Lecture notes: a small helical binder against bacterial NAD kinase

The target is a bacterial NAD kinase, the enzyme that makes NADP from NAD. The binder is a 69-residue minibinder.

Target: MAVVVLFIHHDRPDASRLAAEAAGWLHGQGHSVRVPDDDPVGRDSADETLPPEEAARGADLAVSLGGDGTVLRTAELVAPWGVPVLGVNMGRLGYLTEVEAAGLEKALDRFWAGDYQLEARMTLAVTRDDDAERPMVALNDAVLVKSHSGHTVHIGVTISGRPFLDYAADGLIVATPTGSTAYNLSARGPIVSPRLRALLVTPVSAHMLFDRALVLEPTETVRVEVLDGTAAELIVDGCLQANLEPGRTVTCAAGECDARFVTFGERDFHHILKSKFGLADR

Starting binder: SKLLKEMEEKLEEFLDEDDSDYMSLRLLIRIFKNRVGEDVDDDDLSEEDIELGQEIIERIQQLVDWRNR

Backbone model:
Amino acid sequence: MAVVVLFIHHDRPDASRLAAEAAGWLHGQGHSVRVPDDDPVGRDSADETLPPEEAARGADLAVSLGGDGTVLRTAELVAPWGVPVLGVNMGRLGYLTEVEAAGLEKALDRFWAGDYQLEARMTLAVTRDDDAERPMVALNDAVLVKSHSGHTVHIGVTISGRPFLDYAADGLIVATPTGSTAYNLSARGPIVSPRLRALLVTPVSAHMLFDRALVLEPTETVRVEVLDGTAAELIVDGCLQANLEPGRTVTCAAGECDARFVTFGERDFHHILKSKFGLADR
Amino acid sequence: SKLLKEMEEKLEEFLDEDDSDYMSLRLLIRIFKNRVGEDVDDDDLSEEDIELGQEIIERIQQLVDWRNR
């Protein structure tokens, strides 16, 4: 008997229907179903609910039912518990989902049979100076962007305790290798294999001669300070977390725990990248 | 601006806010909006801003086309 926790995108009726079907299948196999206690849909199918931060405690598997956004939330919540994540997508292949909904039962069968691999992906710890006891966990990135049009944000960057550069830009991205294909890519940062360990620092539309991204060792820290000028917004894995007034700092470092993703054989990251972004051979 | 309107209209064709591409494109549009201002006339945009806006529109269209395959 195993404990499976479900993370469901609640605004998708398809995901809710699949959650009920998954719960029924899991119960038929003698397994227990857990759902975060803030889930408005899956609680009716759950044997147990727990607060989101504890939902994976003692679980054997986390299943994300939705899209890449739901996988991001799942990974952030379960990585501290070391629980593997199986991403299930209701649509076309994403970067973070492993199977489509039609393949869910087969994927679970393969998981219980031990016919899978675990891929570790680095996380990012994001710590605000005004809330240093509660670091945030990101799978992709932390982004500072200007709050108001018409003003350049000025961001002071310190790398491993040493001042590096004051950026004048529209924003600044600190990303993991997994996040290299998210906002980092749109800002013309490097594409990095999600299995590597590194910190990426990419300015957004810098108004200065040095506008290259940096790739740093995973043991380094990146502290960003909002300098004089307008406030900046802190966005972590696509979610607005704070409005940072001048003088505020955020420190980014490798997260203490990796996210662990269930995979079923060789993933073709390079093919997905070529197809998804229209990269053609010449 | 007309570029901003086109960006937002094309993003609506995505319609899946739980998609990482949607999330990335929404941030990209927001960054462009913050760069040029919400009410700017396209005739007042620099050539650099026009090129950036057109690149964003092309990227949105590529991802919409990919998802419709």

Structures and binding outcomes alike are computed here, not measured, and whether any of these designs really binds is unknown.

The site combines several surfaces of the target. A glycine-rich loop (Gly66, Gly67) runs into a helix beginning at Asp68. Nearby strands offer Val145, Asp170, Val204 and Glu233, and a helical stretch offers Tyr183 and Ser186. Lys276 and Phe277 lie at one edge. In the starting binder, Asp18 sits in a loop against the glycines, helix 2 (from residue 20) crosses the strands, and helix 3 (including residues 59 to 66) runs along the Lys276 edge. Each step below edits the running best, the best design so far.

1. The edits are Ile31 to Trp and Arg35 to Thr, both in helix 2. Ile31 packs against the target's Val145, Asp170 and Val204, while Arg35 forms a salt bridge with Asp170. With Ile31 to Trp and Arg35 to Thr, the binder is predicted to bind the target far less tightly, so the running best stays as it was. The model places neither new side chain confidently, so no new contacts can be read. A likely part of the cost is charge: Thr cannot pair with Asp170 as Arg does.

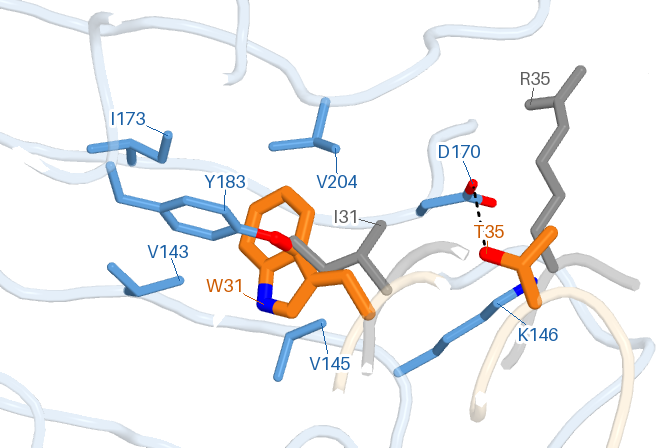
Close-up of Ile31 to Trp and Arg35 to Thr, old side chains gray and new ones orange, with target residues including Val145, Asp170 and Val204 in blue. These views use one predicted model apiece and draw its polar contacts as dashes; some don't hold up in repeat predictions, and the text doesn't count them.

2. The edits are Ser20 to Met, at the start of helix 2, and Arg59 to Glu, in helix 3. Ser20 hydrogen-bonds to the target's Asp68; Arg59 lies against Phe277. Predicted binding after Ser20 to Met and Arg59 to Glu is stronger, and both edits carry forward. Met20 now packs on Tyr95 and Ala182, and Glu59 hydrogen-bonds to Ser186. Met's larger nonpolar surface probably suits Tyr95 and Ala182 better than Ser did, though the two edits are not separated.

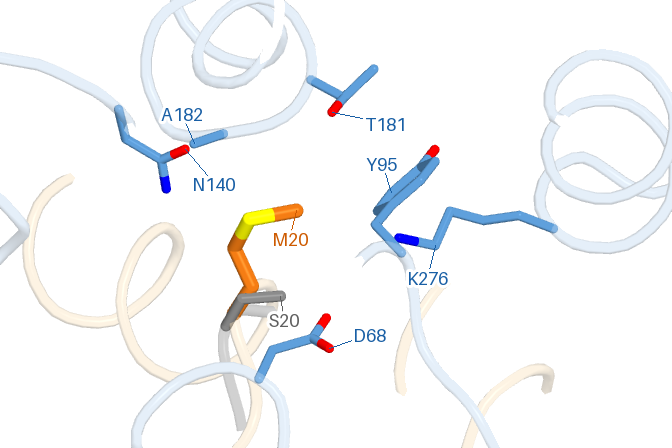
Close-up of Ser20 to Met, with target residues including Asp68, Tyr95 and Ala182.

3. The edits are Met20 to Arg and Ile31 to Met. Met20 packs on Tyr95 and Ala182; Ile31 touches Val145, Asp170, Tyr183 and Val204. Assuming the binder acquires Met20 to Arg and Ile31 to Met, the complex is predicted to be less stable, and neither edit is kept. Yet Arg20 keeps its predecessor's contacts and adds Asp68, with hydrogen bonds to Thr181 and the backbone of Thr178. Met31 touches the same residues as Ile31. Farther off, the binder's Arg67 loses hydrogen bonds to the backbone of Arg92 and Leu93. These contacts do not clearly explain the drop.

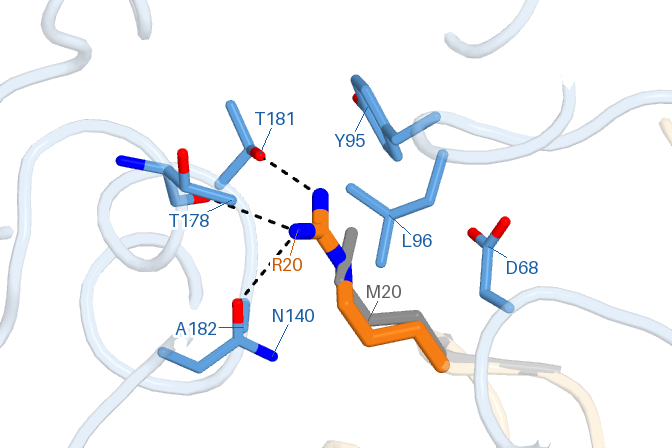
Close-up of Met20 to Arg, with target residues including Asp68, Tyr95, Thr178 and Thr181.

4. The edits are Asp18 to Tyr, in the loop before helix 2, and Arg69 to Trp, at the binder's tail. Asp18 is densely engaged: it touches His9, Gly67, Gly69 and Thr70, and its side chain and backbone both hydrogen-bond in the glycine-rich region. Arg69 makes only fleeting contact with Arg92 and Ser275. It seems that the variant with Asp18 to Tyr and Arg69 to Trp binds the target far less strongly than the running best, by prediction, and the running best is unchanged. Neither new residue has a reliable modelled position. Tyr lacks Asp's small, charged carboxylate, a plausible reason for the loss.

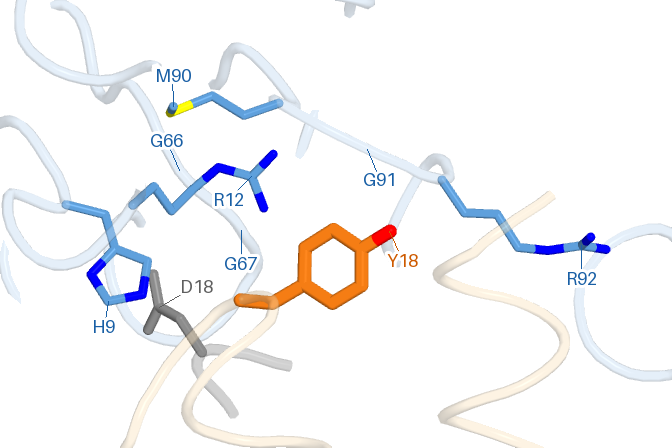
Close-up of Asp18 to Tyr, with target residues including His9, Gly66, Gly67 and Arg92.

5. The edits are Glu59 to His and Leu63 to Trp, both in helix 3. Glu59 hydrogen-bonds to Ser186, and Leu63 packs on Lys276. Consider Glu59 to His with Leu63 to Trp, which is predicted to leave binding about the same; the running best therefore stands. His59 keeps the contact with Ser186, and Trp63 adds Leu185 to Lys276. Meanwhile the binder's Gln62 loses its hydrogen bond to the backbone of Lys276 and its packing on Phe277. Gains and losses may roughly cancel.

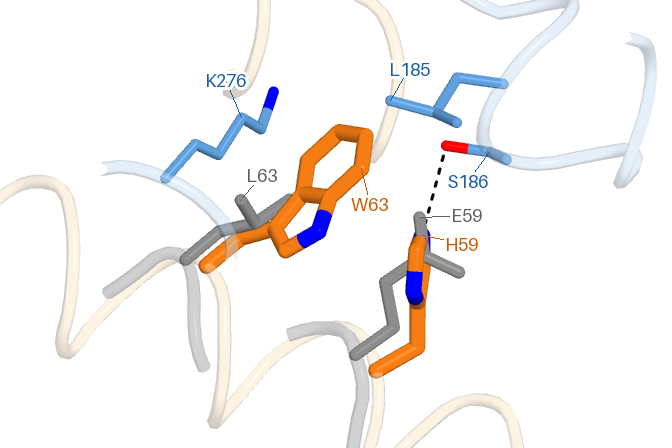
Close-up of Leu63 to Trp and Glu59 to His, with target residues Leu185, Ser186 and Lys276.

6. The edits are Leu28 to Gln, Ile31 to Val and Arg67 to Ala. Leu28 packs on Tyr183, Ile31 on Val145, Asp170, Tyr183 and Val204, and Arg67 hydrogen-bonds to the backbone of Arg92 and Leu93. The binder with Leu28 to Gln, Ile31 to Val and Arg67 to Ala is predicted to bind the target more avidly than the running best, and all three carry forward. Gln28 still covers Tyr183 and now hydrogen-bonds to Ser186. Val31 keeps Val145 and Tyr183, while Ala67 only grazes Arg92. Gln's polar end probably suits Ser186, but the gain belongs to the group.

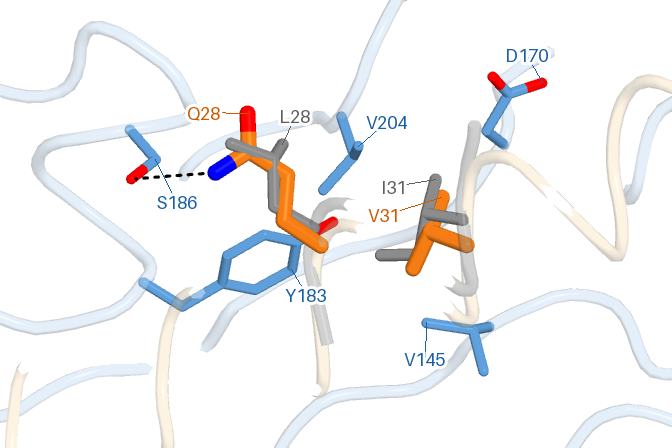
Close-up of Ile31 to Val and Leu28 to Gln, with target residues including Val145, Tyr183 and Ser186.

7. The edits are Asp16 to Gln, Val31 to Ala and Asn34 to Phe. Asp16 forms a salt bridge with the target's Arg12, and Val31 packs on Val145 and Tyr183. Asn34 packs on Lys146, its side chain hydrogen-bonds to that residue's backbone, and its own backbone pairs with that of Ser149. With Asp16 to Gln, Val31 to Ala and Asn34 to Phe, the binder is predicted to bind the target far less tightly, and the running best holds. The new residues cannot be placed with confidence. One likely factor is that Phe cannot replace the hydrogen bond from Asn34's side chain.

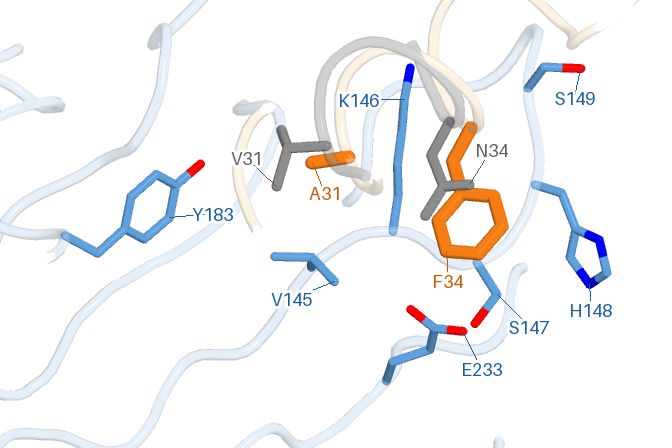
Close-up of Asn34 to Phe and Val31 to Ala, the variant laid onto the earlier design's pose, with target residues including Val145, Lys146, Ser149 and Tyr183.

8. The edits are Asp19 to Glu, in the loop, and Arg35 to Gln. Asp19 has no lasting contact in the running best; Arg35 packs on Asp170 and forms a salt bridge with it. Predicted binding after Asp19 to Glu and Arg35 to Gln is far weaker, and neither edit is retained. Glu19 gains a salt bridge with Arg92, but Gln35 leaves Asp170 for Lys146. Losing the charge pair at Asp170 probably outweighs the new one at Arg92.

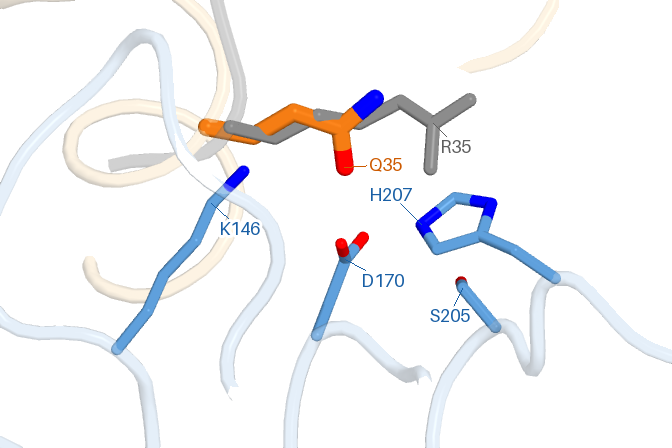
Close-up of Arg35 to Gln, with target residues Lys146, Asp170, Ser205 and His207.

9. The edits are Met20 to Phe, Arg30 to Asn and Arg35 to Lys. Met20 packs on Asp68 and Leu96, Arg30 forms a salt bridge with Glu233, and Arg35 forms one with Asp170. Assuming the binder acquires Met20 to Phe, Arg30 to Asn and Arg35 to Lys, the complex is predicted to be far less stable, so the running best remains. Phe20 actually touches more, adding Leu72 and Asn140. Asn30 reaches nothing steadily, and Lys35 comes near Asp170 only in passing. The loss of two salt bridges is the likelier cause.

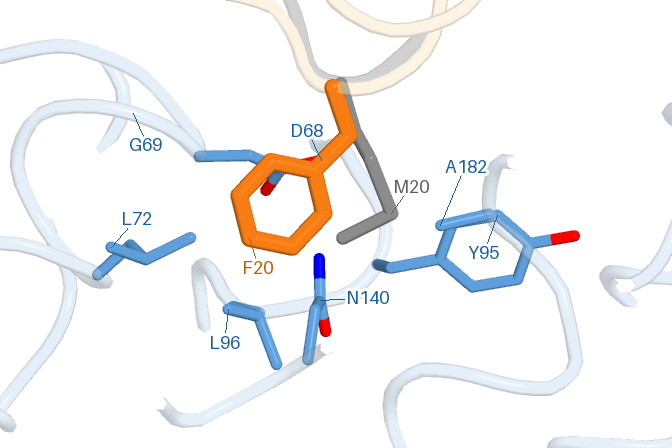
Close-up of Met20 to Phe, with target residues including Asp68, Leu72, Leu96 and Asn140.

10. The edits are Asp16 to Glu, Leu52 to Asn and Leu63 to Glu. Asp16 pairs with Arg12, Leu63 packs on Lys276, and Leu52, in helix 3, has no steady target contact. It seems that the variant with Asp16 to Glu, Leu52 to Asn and Leu63 to Glu binds the target less strongly than the running best, by prediction, and the edits are dropped. Glu16 keeps Arg12 and adds a hydrogen bond to His9. Asn52 stays out of contact, and Glu63 loses Lys276 despite its opposite charge. That lost packing may contribute.

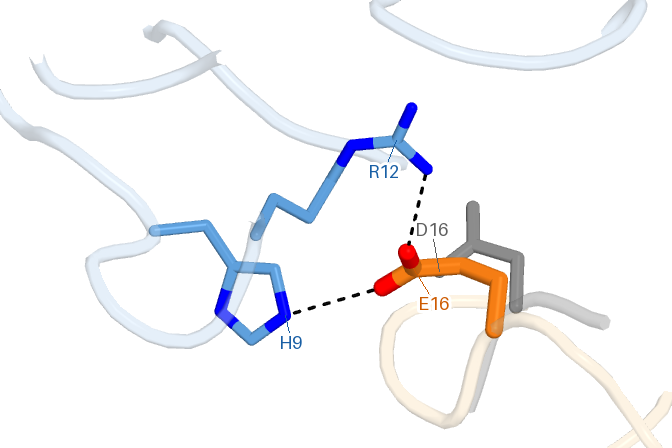
Close-up of Asp16 to Glu, with target residues His9 and Arg12.

11. The edits are Leu52 to Phe and Gln62 to Ala, both in helix 3. Leu52 is away from the target, and Gln62 meets Phe277 only intermittently. Consider Leu52 to Phe with Gln62 to Ala, which is predicted to worsen binding; the running best is unchanged. Neither new residue contacts the target steadily. Elsewhere, the binder's Glu17 comes close to the target's Asp11, a pairing of like charges, and Val31 exchanges Tyr183 for Asp170. These small shifts explain the result only weakly.

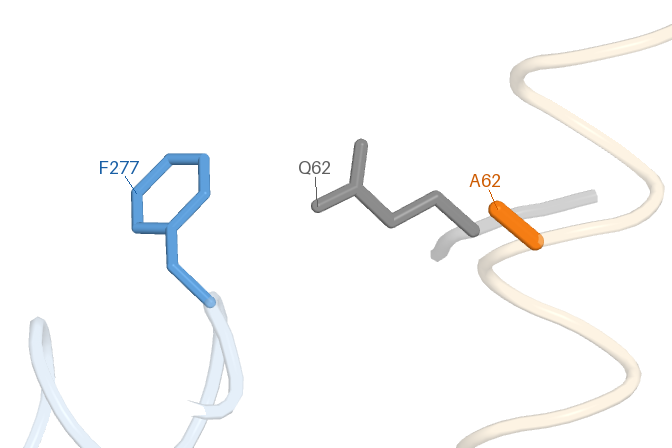
Close-up of Gln62 to Ala, with target residue Phe277.

12. The edits are Glu6 to Lys, in helix 1, Met23 to Ile, in helix 2, and Gln62 to Phe. Glu6 does not touch the target, Met23 packs on Leu72, and Gln62 has its loose contact with Phe277. The binder with Glu6 to Lys, Met23 to Ile and Gln62 to Phe is predicted to bind the target more avidly than the running best, and all three are kept. Phe62 now packs firmly on Phe277, whereas Ile23 has only passing contacts and Lys6 none. Asn34 also gains a hydrogen bond to Glu233. An aromatic ring is a natural partner for Phe277, though the edits are not tested apart.

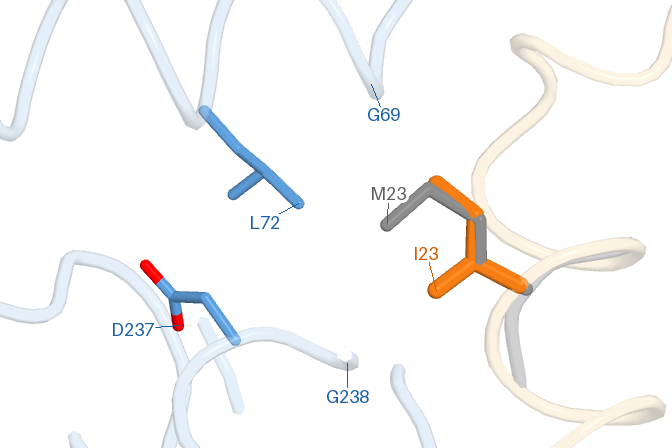
Close-up of Met23 to Ile, with target residues Gly69, Leu72, Asp237 and Gly238.

13. The edits are Asp19 to Ser and Leu25 to Ala. Asp19 now forms a salt bridge with Arg92, while Leu25, in helix 2, has no steady target contact. With Asp19 to Ser and Leu25 to Ala, the binder is predicted to bind the target more tightly, and both edits carry forward. Ser19 merely brushes Asp68 and Gly69, and Ala25 touches nothing. Glu59 regains packing on Ser186, and Phe62 adds Lys276. The direct contacts do not explain why losing a salt bridge should help.

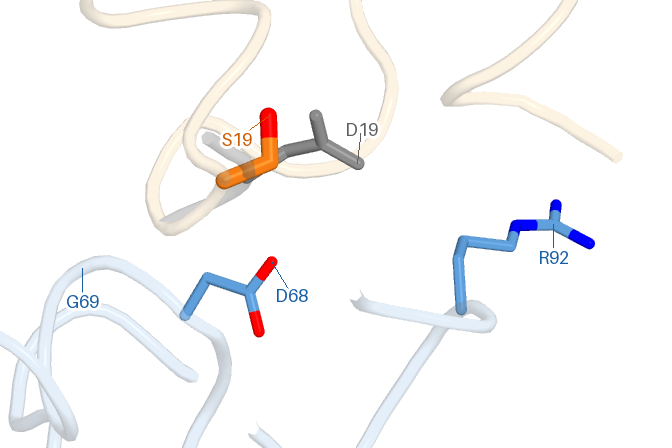
Close-up of Asp19 to Ser, with target residues Asp68, Gly69 and Arg92.

14. The edits are Leu15 to Ile, in the loop, Arg30 to Lys and Phe62 to Tyr. Leu15 grazes Arg92, Arg30 pairs with Glu233, and Phe62 packs on Lys276 and Phe277. Predicted binding after Leu15 to Ile, Arg30 to Lys and Phe62 to Tyr is weaker, and the running best stays. Lys30 preserves the salt bridge and adds Ile235, but Tyr62 and Ile15 hold no steady contact. Asn34 also loses its hydrogen bond to Glu233. The lost packing at position 62 is a likely contributor.

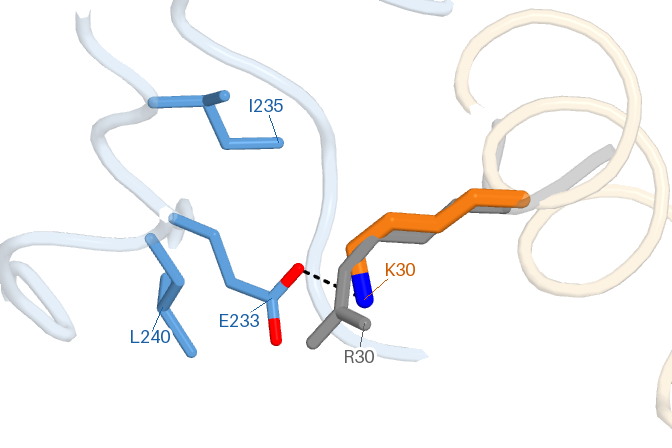
Close-up of Arg30 to Lys, with target residues Glu233, Ile235 and Leu240.

15. The edits are Leu15 to Ala, Asp18 to Thr and Phe62 to Tyr. Leu15 and Phe62 have the contacts just described, and Asp18 still holds its network around Gly67, Gly69 and Thr70. Assuming the binder acquires Leu15 to Ala, Asp18 to Thr and Phe62 to Tyr, the complex is predicted to be far less stable, and none is adopted. No dependable position emerges for the new residues. Thr, like Tyr before it, lacks Asp's charge, which may be much of the problem.

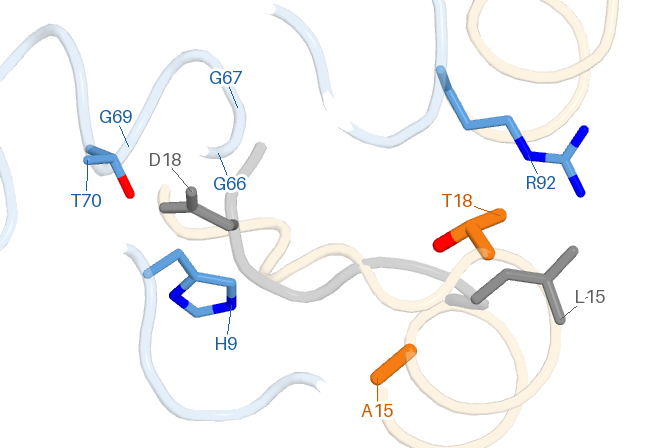
Close-up of Asp18 to Thr and Leu15 to Ala, the variant laid onto the earlier design's pose, with target residues including His9, Gly67, Thr70 and Arg92.

The overall best is the design reached at step 13, predicted to bind far better than the start.

Final binder: SKLLKKMEEKLEEFLDEDSMDYISARLQIRVFKNRVGEDVDDDDLSEEDIELGQEIIEEIQFLVDWANR

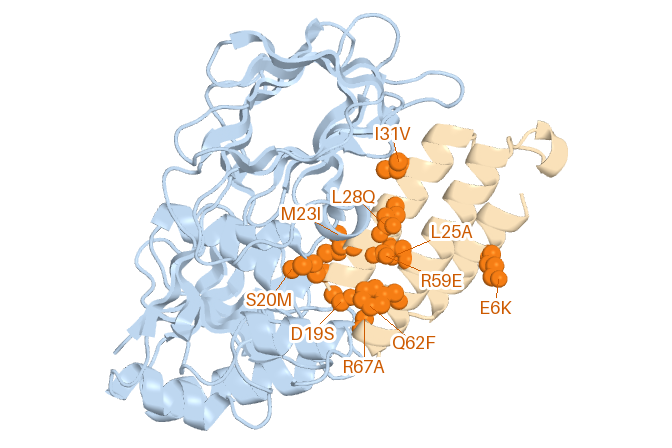
The whole final complex, target pale blue and binder pale orange, with side chains that differ from the start as orange spheres.

What this target wants from a binder, as far as the predictions favor it, begins with charge in the right places. Keep Asp at 18 for the glycine-rich loop and Thr70; both replacements belong to groups that fare far worse. Keep Arg at 35 for Asp170: Thr, Gln and even Lys all appear in far worse groups. A positive charge at 30 suits Glu233, with Arg the safer choice, since Lys keeps the salt bridge but comes in a weaker group.

Between these charges, favor fitted nonpolar contacts. Met at 20 suits the surface around Tyr95, Leu96 and Ala182, and Val at 31 suits Val145 and Tyr183. Avoid assuming that a bigger side chain or more contacts will help: Trp31, Arg20 and Phe20 all occur in losing groups. Keep Asn at 34 for the backbone of Lys146, and a polar side chain at 28 and 59 for Ser186. At the edge, Phe62 suits Phe277, while Ala and Tyr there accompany weaker predictions. Most edits were tested in company, so these are preferences for whole combinations, not proven effects of single residues.